Substitutions in a minibinder against an SCP2 domain-containing protein

The binder covered a mostly helical patch on its target, an SCP2 domain-containing protein, where aromatic and aliphatic side chains lay among glutamines and lysines. It was a 67-residue minibinder with three helices and a short tail. All structures and effects on binding described here were computed, so they are plausible estimates and not measurements.

Target sequence: MRRSAAGHRRSDSLGAGRDDAVRSQTGGLQSDLVFAEIGRRIRDAGQELVKKVNAVFGWEISRDGRTVREWTMDLKTGGGSLRSGASKADVIFTVSDEDFMEVVKGKLNPQKAFFSGKLKVRGNIMLSQKLEAVLKDYAKL

Starting binder sequence: ESDFDFDAFIKEEEEMFEAGQELIKGLDPEDREKMAEKMSNLFNRMKKRLLEKNGVSFEEVMRRVPQ

Predicted starting complex, target first:
């Protein structure tokens, strides 16, 4: 028996449930979920992505105007990889967590985001046109 | 065998992206959003028409983008 056999706690009395603050202990970016899923897909089928993309993408995810996450998405060598942190990249995207999620959901077009300044691009800007191949099918997250 | 100059097309695309962003920087936030949408639609339409006219796919262009 691995769990408490009594498993059932009765209501602790009449306390009102005032602790409804929901907060992620890891810093709680919604984009973290997308990058985790991208990492899984690269592990499962990264060769196809490497063939399509053939580039290293850097990501700087911001909140309140500050970069709070860095990712390196290597879709150029081997079967590809995703890792936390900054490294040499062919193109680097800077975008807020909120705007990144809008792009992933298909509500914000990447090219429109670029022109409006919501998506900043350094390096080989033409590689930004491969973002759809990288980001498609994550709208459910 | 094609006369299509991929290098010139790629360079012109890069220049158009940069010029478009620079042009929009001077607008109010509200106008910037609407203009960004119009520019994106225009660039996509022009690109599609040019590639179709020359029998070139977008994949062919992206294979030629320097890494």
């Amino acid at each position: 028996m691995r769990r408490s056999a009594a498993g059932h706690r009765r209501s602790d009395s009449l306390g009102a449930g005032r602790d409804d603050a929901v907060r992620s202990q890891t810093g709680g970016l919604q984009s973290d979920l997308v990058f985790a899923e991208i990492g899984r897909r690269i592990r499962d089928a990264g060769q196809e992505l490497v063939k399509k993309v053939n580039a290293v993408f850097g990501w700087e995810i911001s909140r309140d105007g500050r970069t709070v996450r860095e990712w390196t998405m290597d879709l150029k060598t081997g079967g590809g990889s995703l890792r936390s942190g900054a490294s040499k990249a062919d193109v680097i995207f800077t975008v807020s967590d909120e705007d990144f999620m809008e792009v992933v959901k298909g509500k914000l077009n990447p090219q429109k985001a670029f022109f409006s300044g919501k998506l900043k691009v350094r390096g080989n800007i033409m590689l930004s046109q491969k973002l759809e191949a990288v980001l498609k099918d994550y709208a459910k997250l | 065998e094609s006369d299509f100059d991929f290098d010139a097309f790629i360079k012109e695309e890069e220049e158009m992206f940069e010029a478009g962003q620079e042009l929009i920087k001077g607008l109010d936030p509200e106008d910037r959003e609407k203009m960004a949408e119009k520019m994106s639609n225009l660039f996509n339409r022009m690109k599609k028409r040019l590639l179709e006219k020359n029998g070139v796919s977008f994949e062919e262009v992206m294979r030629r983008v320097p890494q």

Each mutant was made from, and compared with, the best design so far, called the template.

The R32M mutant was predicted to bind about as strongly as the starting design, which remained the template. Arg32, in the binder's second helix, rested against target Ser116, and methionine did the same. This contact apparently did not need a positive charge.

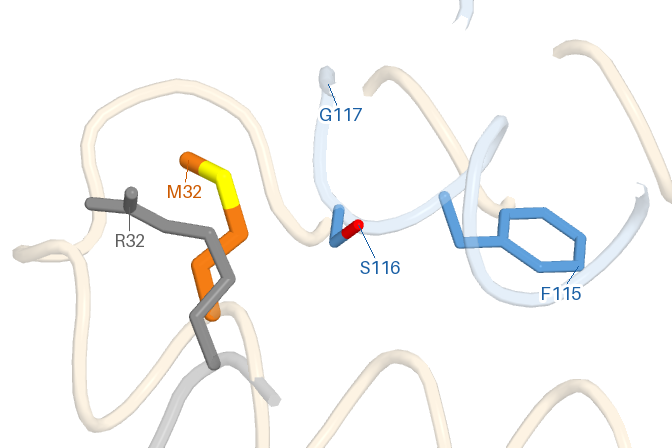
R32M, with the old side chain in gray, the new one in orange, and target Phe115, Ser116 and Gly117 in blue. Throughout, dashed lines are the polar contacts of just the one model drawn; some don't hold up in repeat predictions, and the text doesn't count them.

Our calculations indicated that M62E strongly disfavored complex formation. Met62, in the binder's third helix, lay against target Gln129 and Lys130, whereas the mutant could not be placed reliably. Methionine probably covered the nonpolar stems of those side chains, a role poorly suited to a carboxylate even beside a lysine.

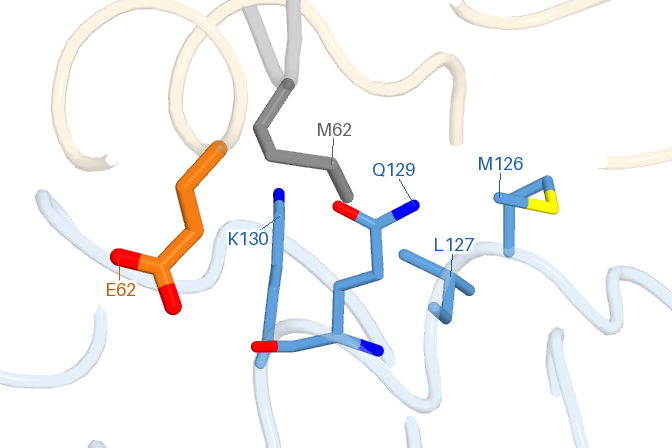
M62E with target Met126, Leu127, Gln129 and Lys130.

Relative to the template, E37K seemed to disfavor the modelled complex. Glu37, in the binder's second helix, touched target Lys112 and formed a salt bridge with it. With lysine there, the binding arrangement became uncertain, plausibly because attraction had turned into repulsion.

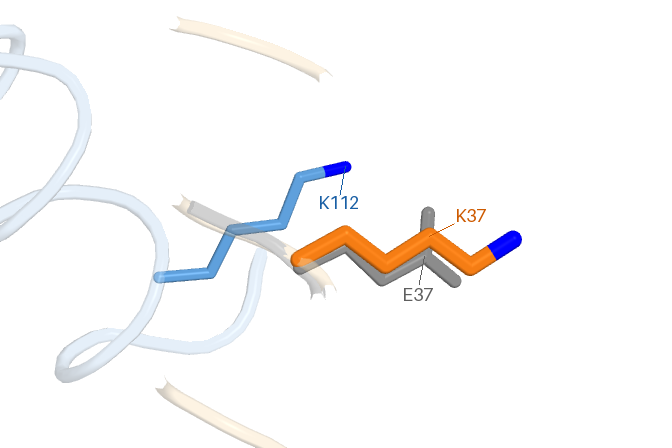
E37K beside target Lys112.

The S40E mutant was expected to bind less strongly. Ser40, in the binder's second helix, hydrogen-bonded to target Gln111 and touched Lys112. Glutamate still touched both but hydrogen-bonded to target Asn109 instead. The longer side chain may have overreached a site that suited a small hydroxyl group.

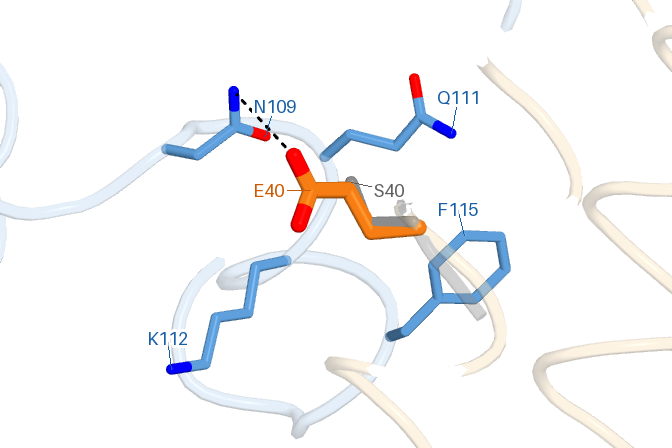
S40E among target Asn109, Gln111, Lys112 and Phe115.

Our calculations indicated that E13Y strongly favored complex formation, and this mutant became the template. Glu13, in the binder's first helix, had contacted only target Met126. Tyrosine kept that contact, leaned on target Gln129, and hydrogen-bonded to both Gln111 and Gln129. Its ring probably made a better neighbor for methionine while carrying a hydroxyl out to the glutamines. Elsewhere, binder Met62 gained contact with target Met126, and binder Gln21 shifted from target Phe114 to Phe115.

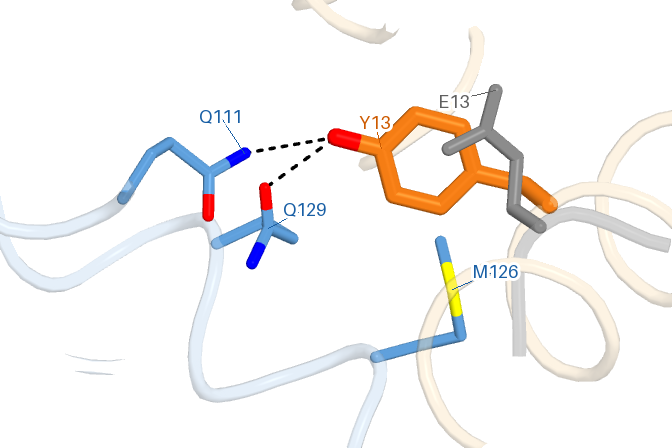
E13Y with target Gln111, Met126 and Gln129.

Relative to the new template, Q67N seemed to leave predicted binding unaffected and was not kept. At the end of the binder's tail, either amide hydrogen-bonded to the backbone of target Asn54 and touched Leu127, so the shorter side chain apparently sufficed.

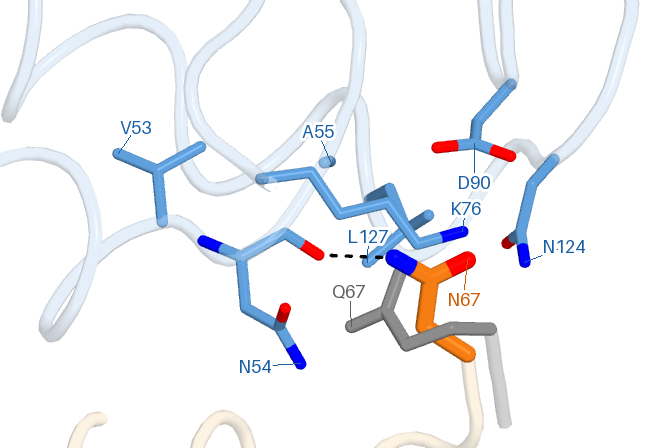
Q67N with nearby target residues, including Asn54, Asn124 and Leu127.

The F43D mutant was predicted to bind far less strongly. Phe43, in the binder's second helix, sat against target Phe115, and no dependable complex emerged with aspartate. The likely cost was losing an aromatic contact while placing a charge beside a nonpolar ring.

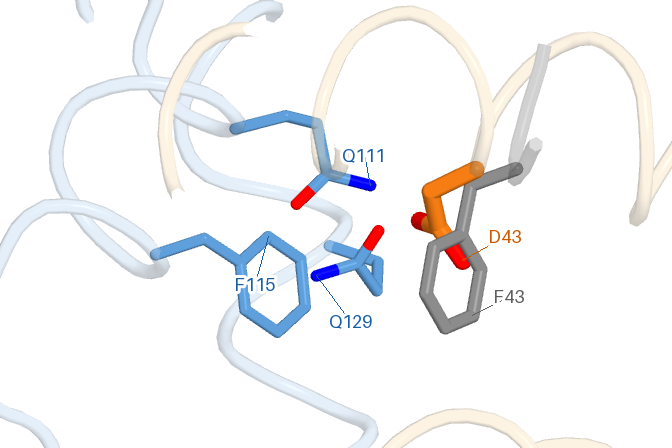
F43D laid onto the template's pose, with target Gln111, Phe115 and Gln129.

Our calculations indicated that F17N greatly disfavored complex formation. From the binder's first helix, Phe17 reached target Phe114, Phe115, Ile125 and Gln129, of which asparagine retained only Phe114. A small polar group presumably could not fill this largely hydrophobic site, and hydrogen bonds gained by binder Ser40 and Lys47 did not compensate.

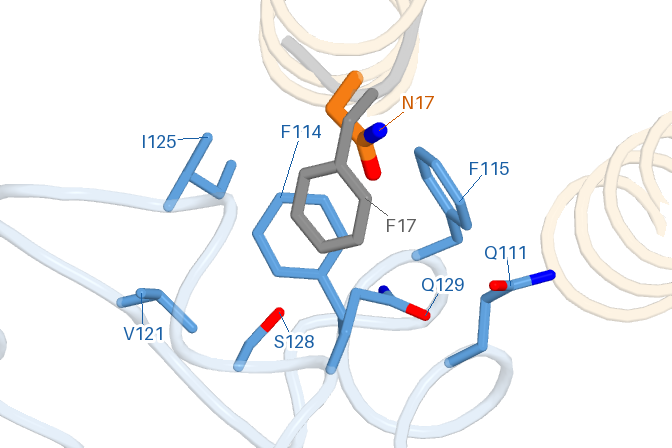
F17N among target residues including Phe114, Phe115, Ile125 and Gln129.

Compared with the template, E33S appeared neutral in the calculations and was not adopted. Glu33, in the binder's second helix, only grazed target Lys118 in this template, and serine made no lasting contact. There was probably little to lose at this position.

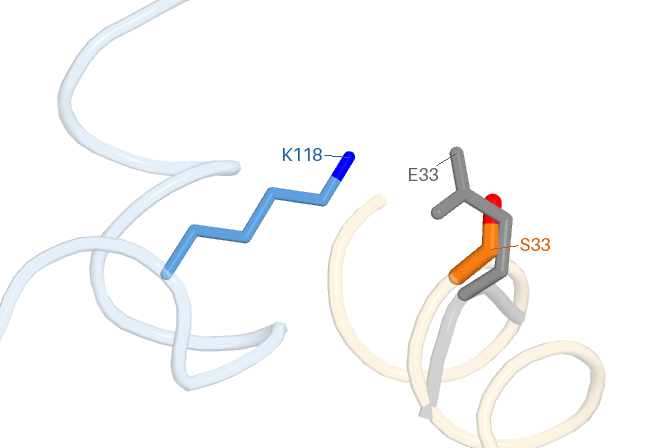
E33S near target Lys118.

The F17D mutant was expected to bind much more weakly. Without the ring that met target Phe114, Phe115, Ile125 and Gln129, the binder had no well-defined position on the target. As with asparagine, this suggested a need for hydrophobic bulk, and burying a charge would add a further penalty.

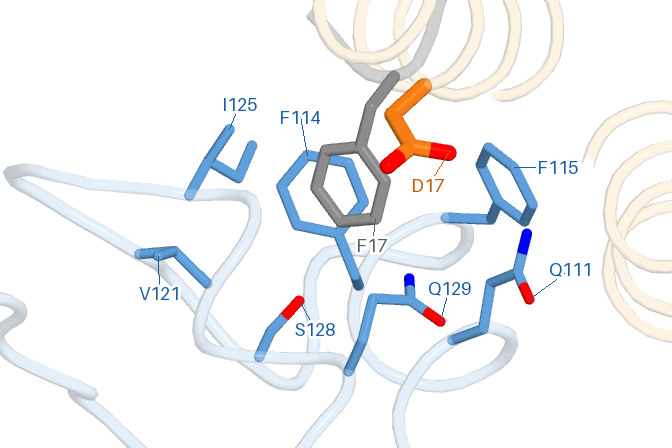
F17D with surrounding target residues, including Phe114, Phe115, Val121 and Ile125.

Our calculations indicated that A36G was neutral toward complex formation, so the template was retained. Ala36, in the binder's second helix, nestled against target Lys112, Phe115 and Ser116, which glycine only brushed. Binder Ser40 gained contacts with target Asn109 and Gln111, perhaps offsetting the missing methyl group.

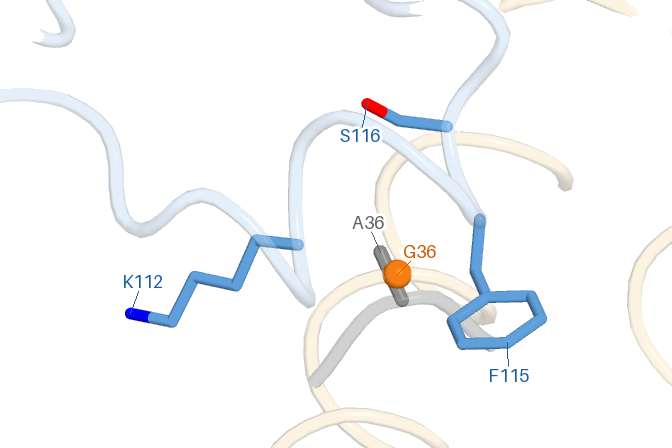
A36G facing target Lys112, Phe115 and Ser116.

Relative to the template, R32Y seemed to weaken predicted binding. Tyrosine touched target Ser116, just as arginine and methionine had, while binder Phe17 lost contact with target Gln129. The local contacts did not explain the result, although a rigid ring may have fitted less easily than either flexible chain.

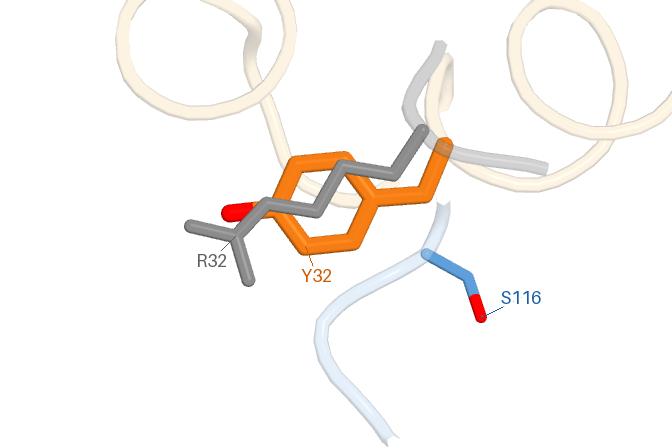
R32Y beside target Ser116.

The G20N mutant was predicted to bind more strongly and became the template, with E13Y retained. Gly20, in the binder's first helix, scarcely reached target Phe115, whereas asparagine lay against the ring. Binder Met16 also met target Phe115, binder Phe17 reached target Val121, and binder Gln21 regained a hydrogen bond to the backbone of target Phe114. Filling the gap may have seated the helix better, outweighing losses that included the bond between binder Tyr13 and target Gln111.

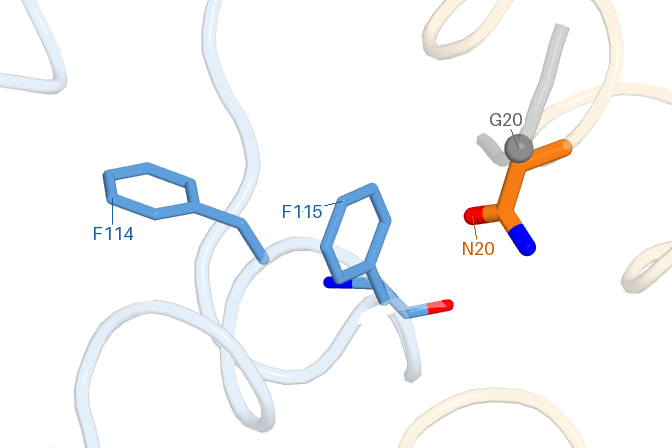
G20N with target Phe114 and Phe115.

Our calculations indicated that Q21K strongly disfavored complex formation. Gln21, in the binder's first helix, hydrogen-bonded to the backbone of target Phe114, but lysine found no stable partner, and binder Ile24 lost contact with target Ser116. The neutral amide probably secured this part of the helix in a way that a longer, charged chain could not.

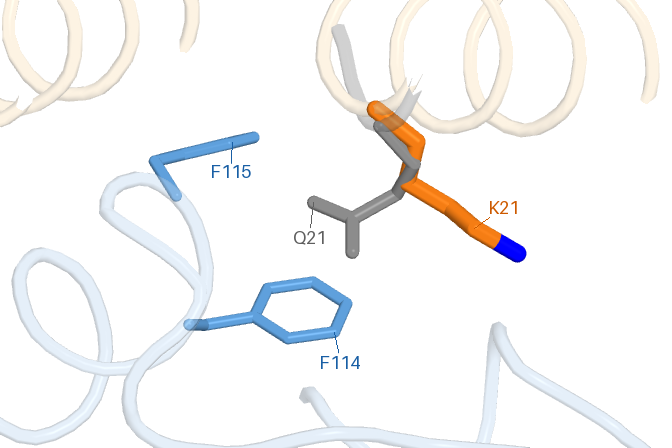
Q21K near target Phe114 and Phe115.

Relative to the template, K25M seemed to disfavor the modelled complex by a large margin. Neither residue at this position in the binder's first helix made a persistent target contact, so direct contacts did not explain the result. The effect may have been indirect, since binder Gln21 lost its bond to target Phe114, and binder Met16 and Val65 parted from target Phe115 and Leu127, respectively.

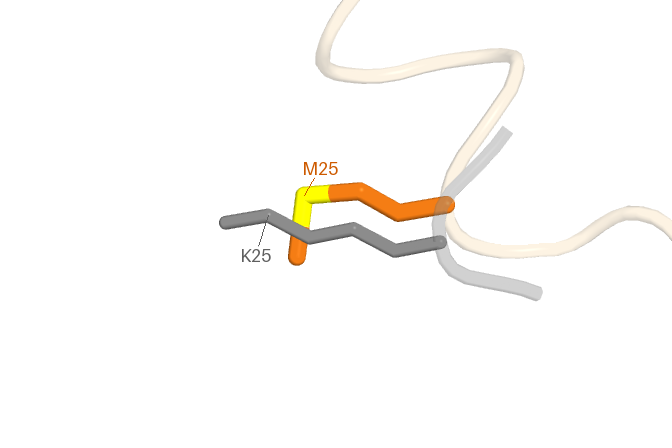
K25M, with no target residue close enough to be drawn.

The V65L mutant was expected to bind about as strongly as the template and was not carried forward. Val65, in the binder's tail, touched target Met126 and Leu127. Leucine kept the former contact and gained a backbone hydrogen bond with target Lys130, while binder Pro66 traded its bond to target Asn124 for contacts with Asn54 and Leu127. These gains and losses apparently balanced.

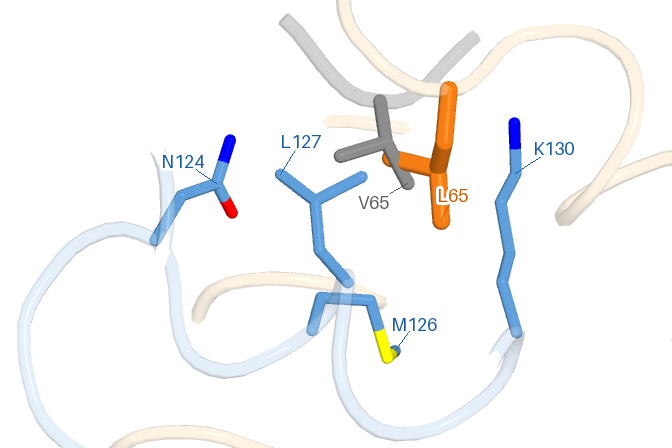
V65L with target Asn124, Met126, Leu127 and Lys130.

Our calculations indicated that A36W strongly disfavored complex formation. Binder Ala36 fitted closely against target Lys112, Phe115 and Ser116, and the tryptophan mutant could not be positioned with confidence. Since glycine had been tolerated, lack of room was the likeliest cause.

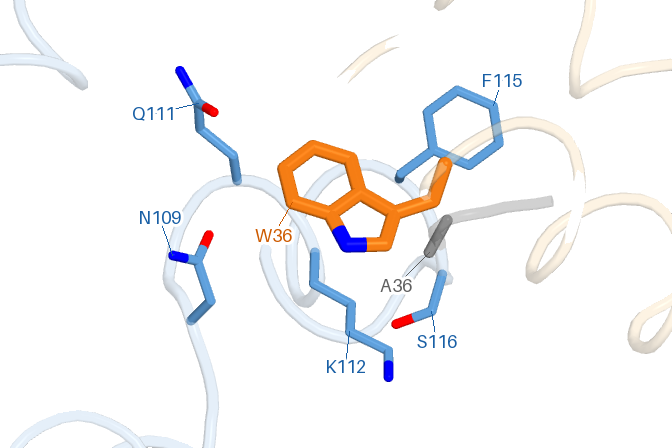
A36W among target Asn109, Gln111, Lys112, Phe115 and Ser116.

The best design overall carried E13Y and G20N. It was predicted to bind far better than the starting design, and its interface was modelled with confidence.

Final binder sequence: ESDFDFDAFIKEYEEMFEANQELIKGLDPEDREKMAEKMSNLFNRMKKRLLEKNGVSFEEVMRRVPQ

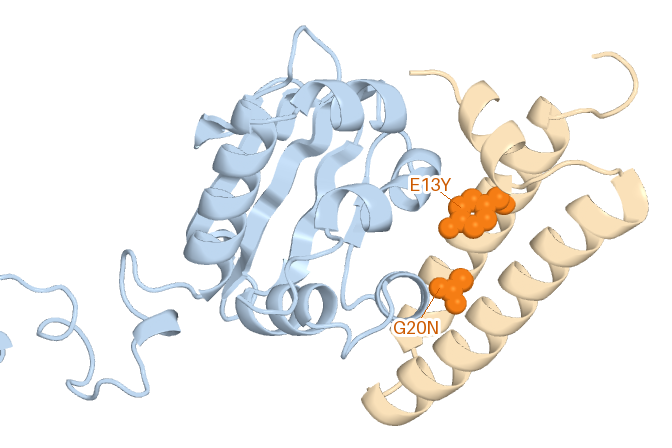
The final complex, with the target in pale blue, the binder in pale orange, and the E13Y and G20N side chains as orange spheres.

Overall, the predictions favored a binder that covered the target's hydrophobic surface at Phe114, Phe115, Ile125 and Met126. On the binder, this meant aromatic rings at positions 17 and 43, a nonpolar chain such as methionine at 62, and a tyrosine at 13 that combined contact with target Met126 and a hydrogen bond to Gln129. Asparagine was preferred to glycine at 20, where it reached target Phe115. Around this core, the predictions favored binder Gln21 for bonding to the target backbone, binder Glu37 opposite target Lys112, and small side chains at binder positions 36 and 40.

Binder positions 33, 65 and 67 tolerated the substitutions tried, and 32 accepted methionine but fared worse with tyrosine. The predictions argued against small polar or acidic groups in the hydrophobic core, lysine at 21 or 37, bulk at 36 and glutamate at 40. They also argued against methionine in place of binder Lys25, even though that position had no steady partner on the target.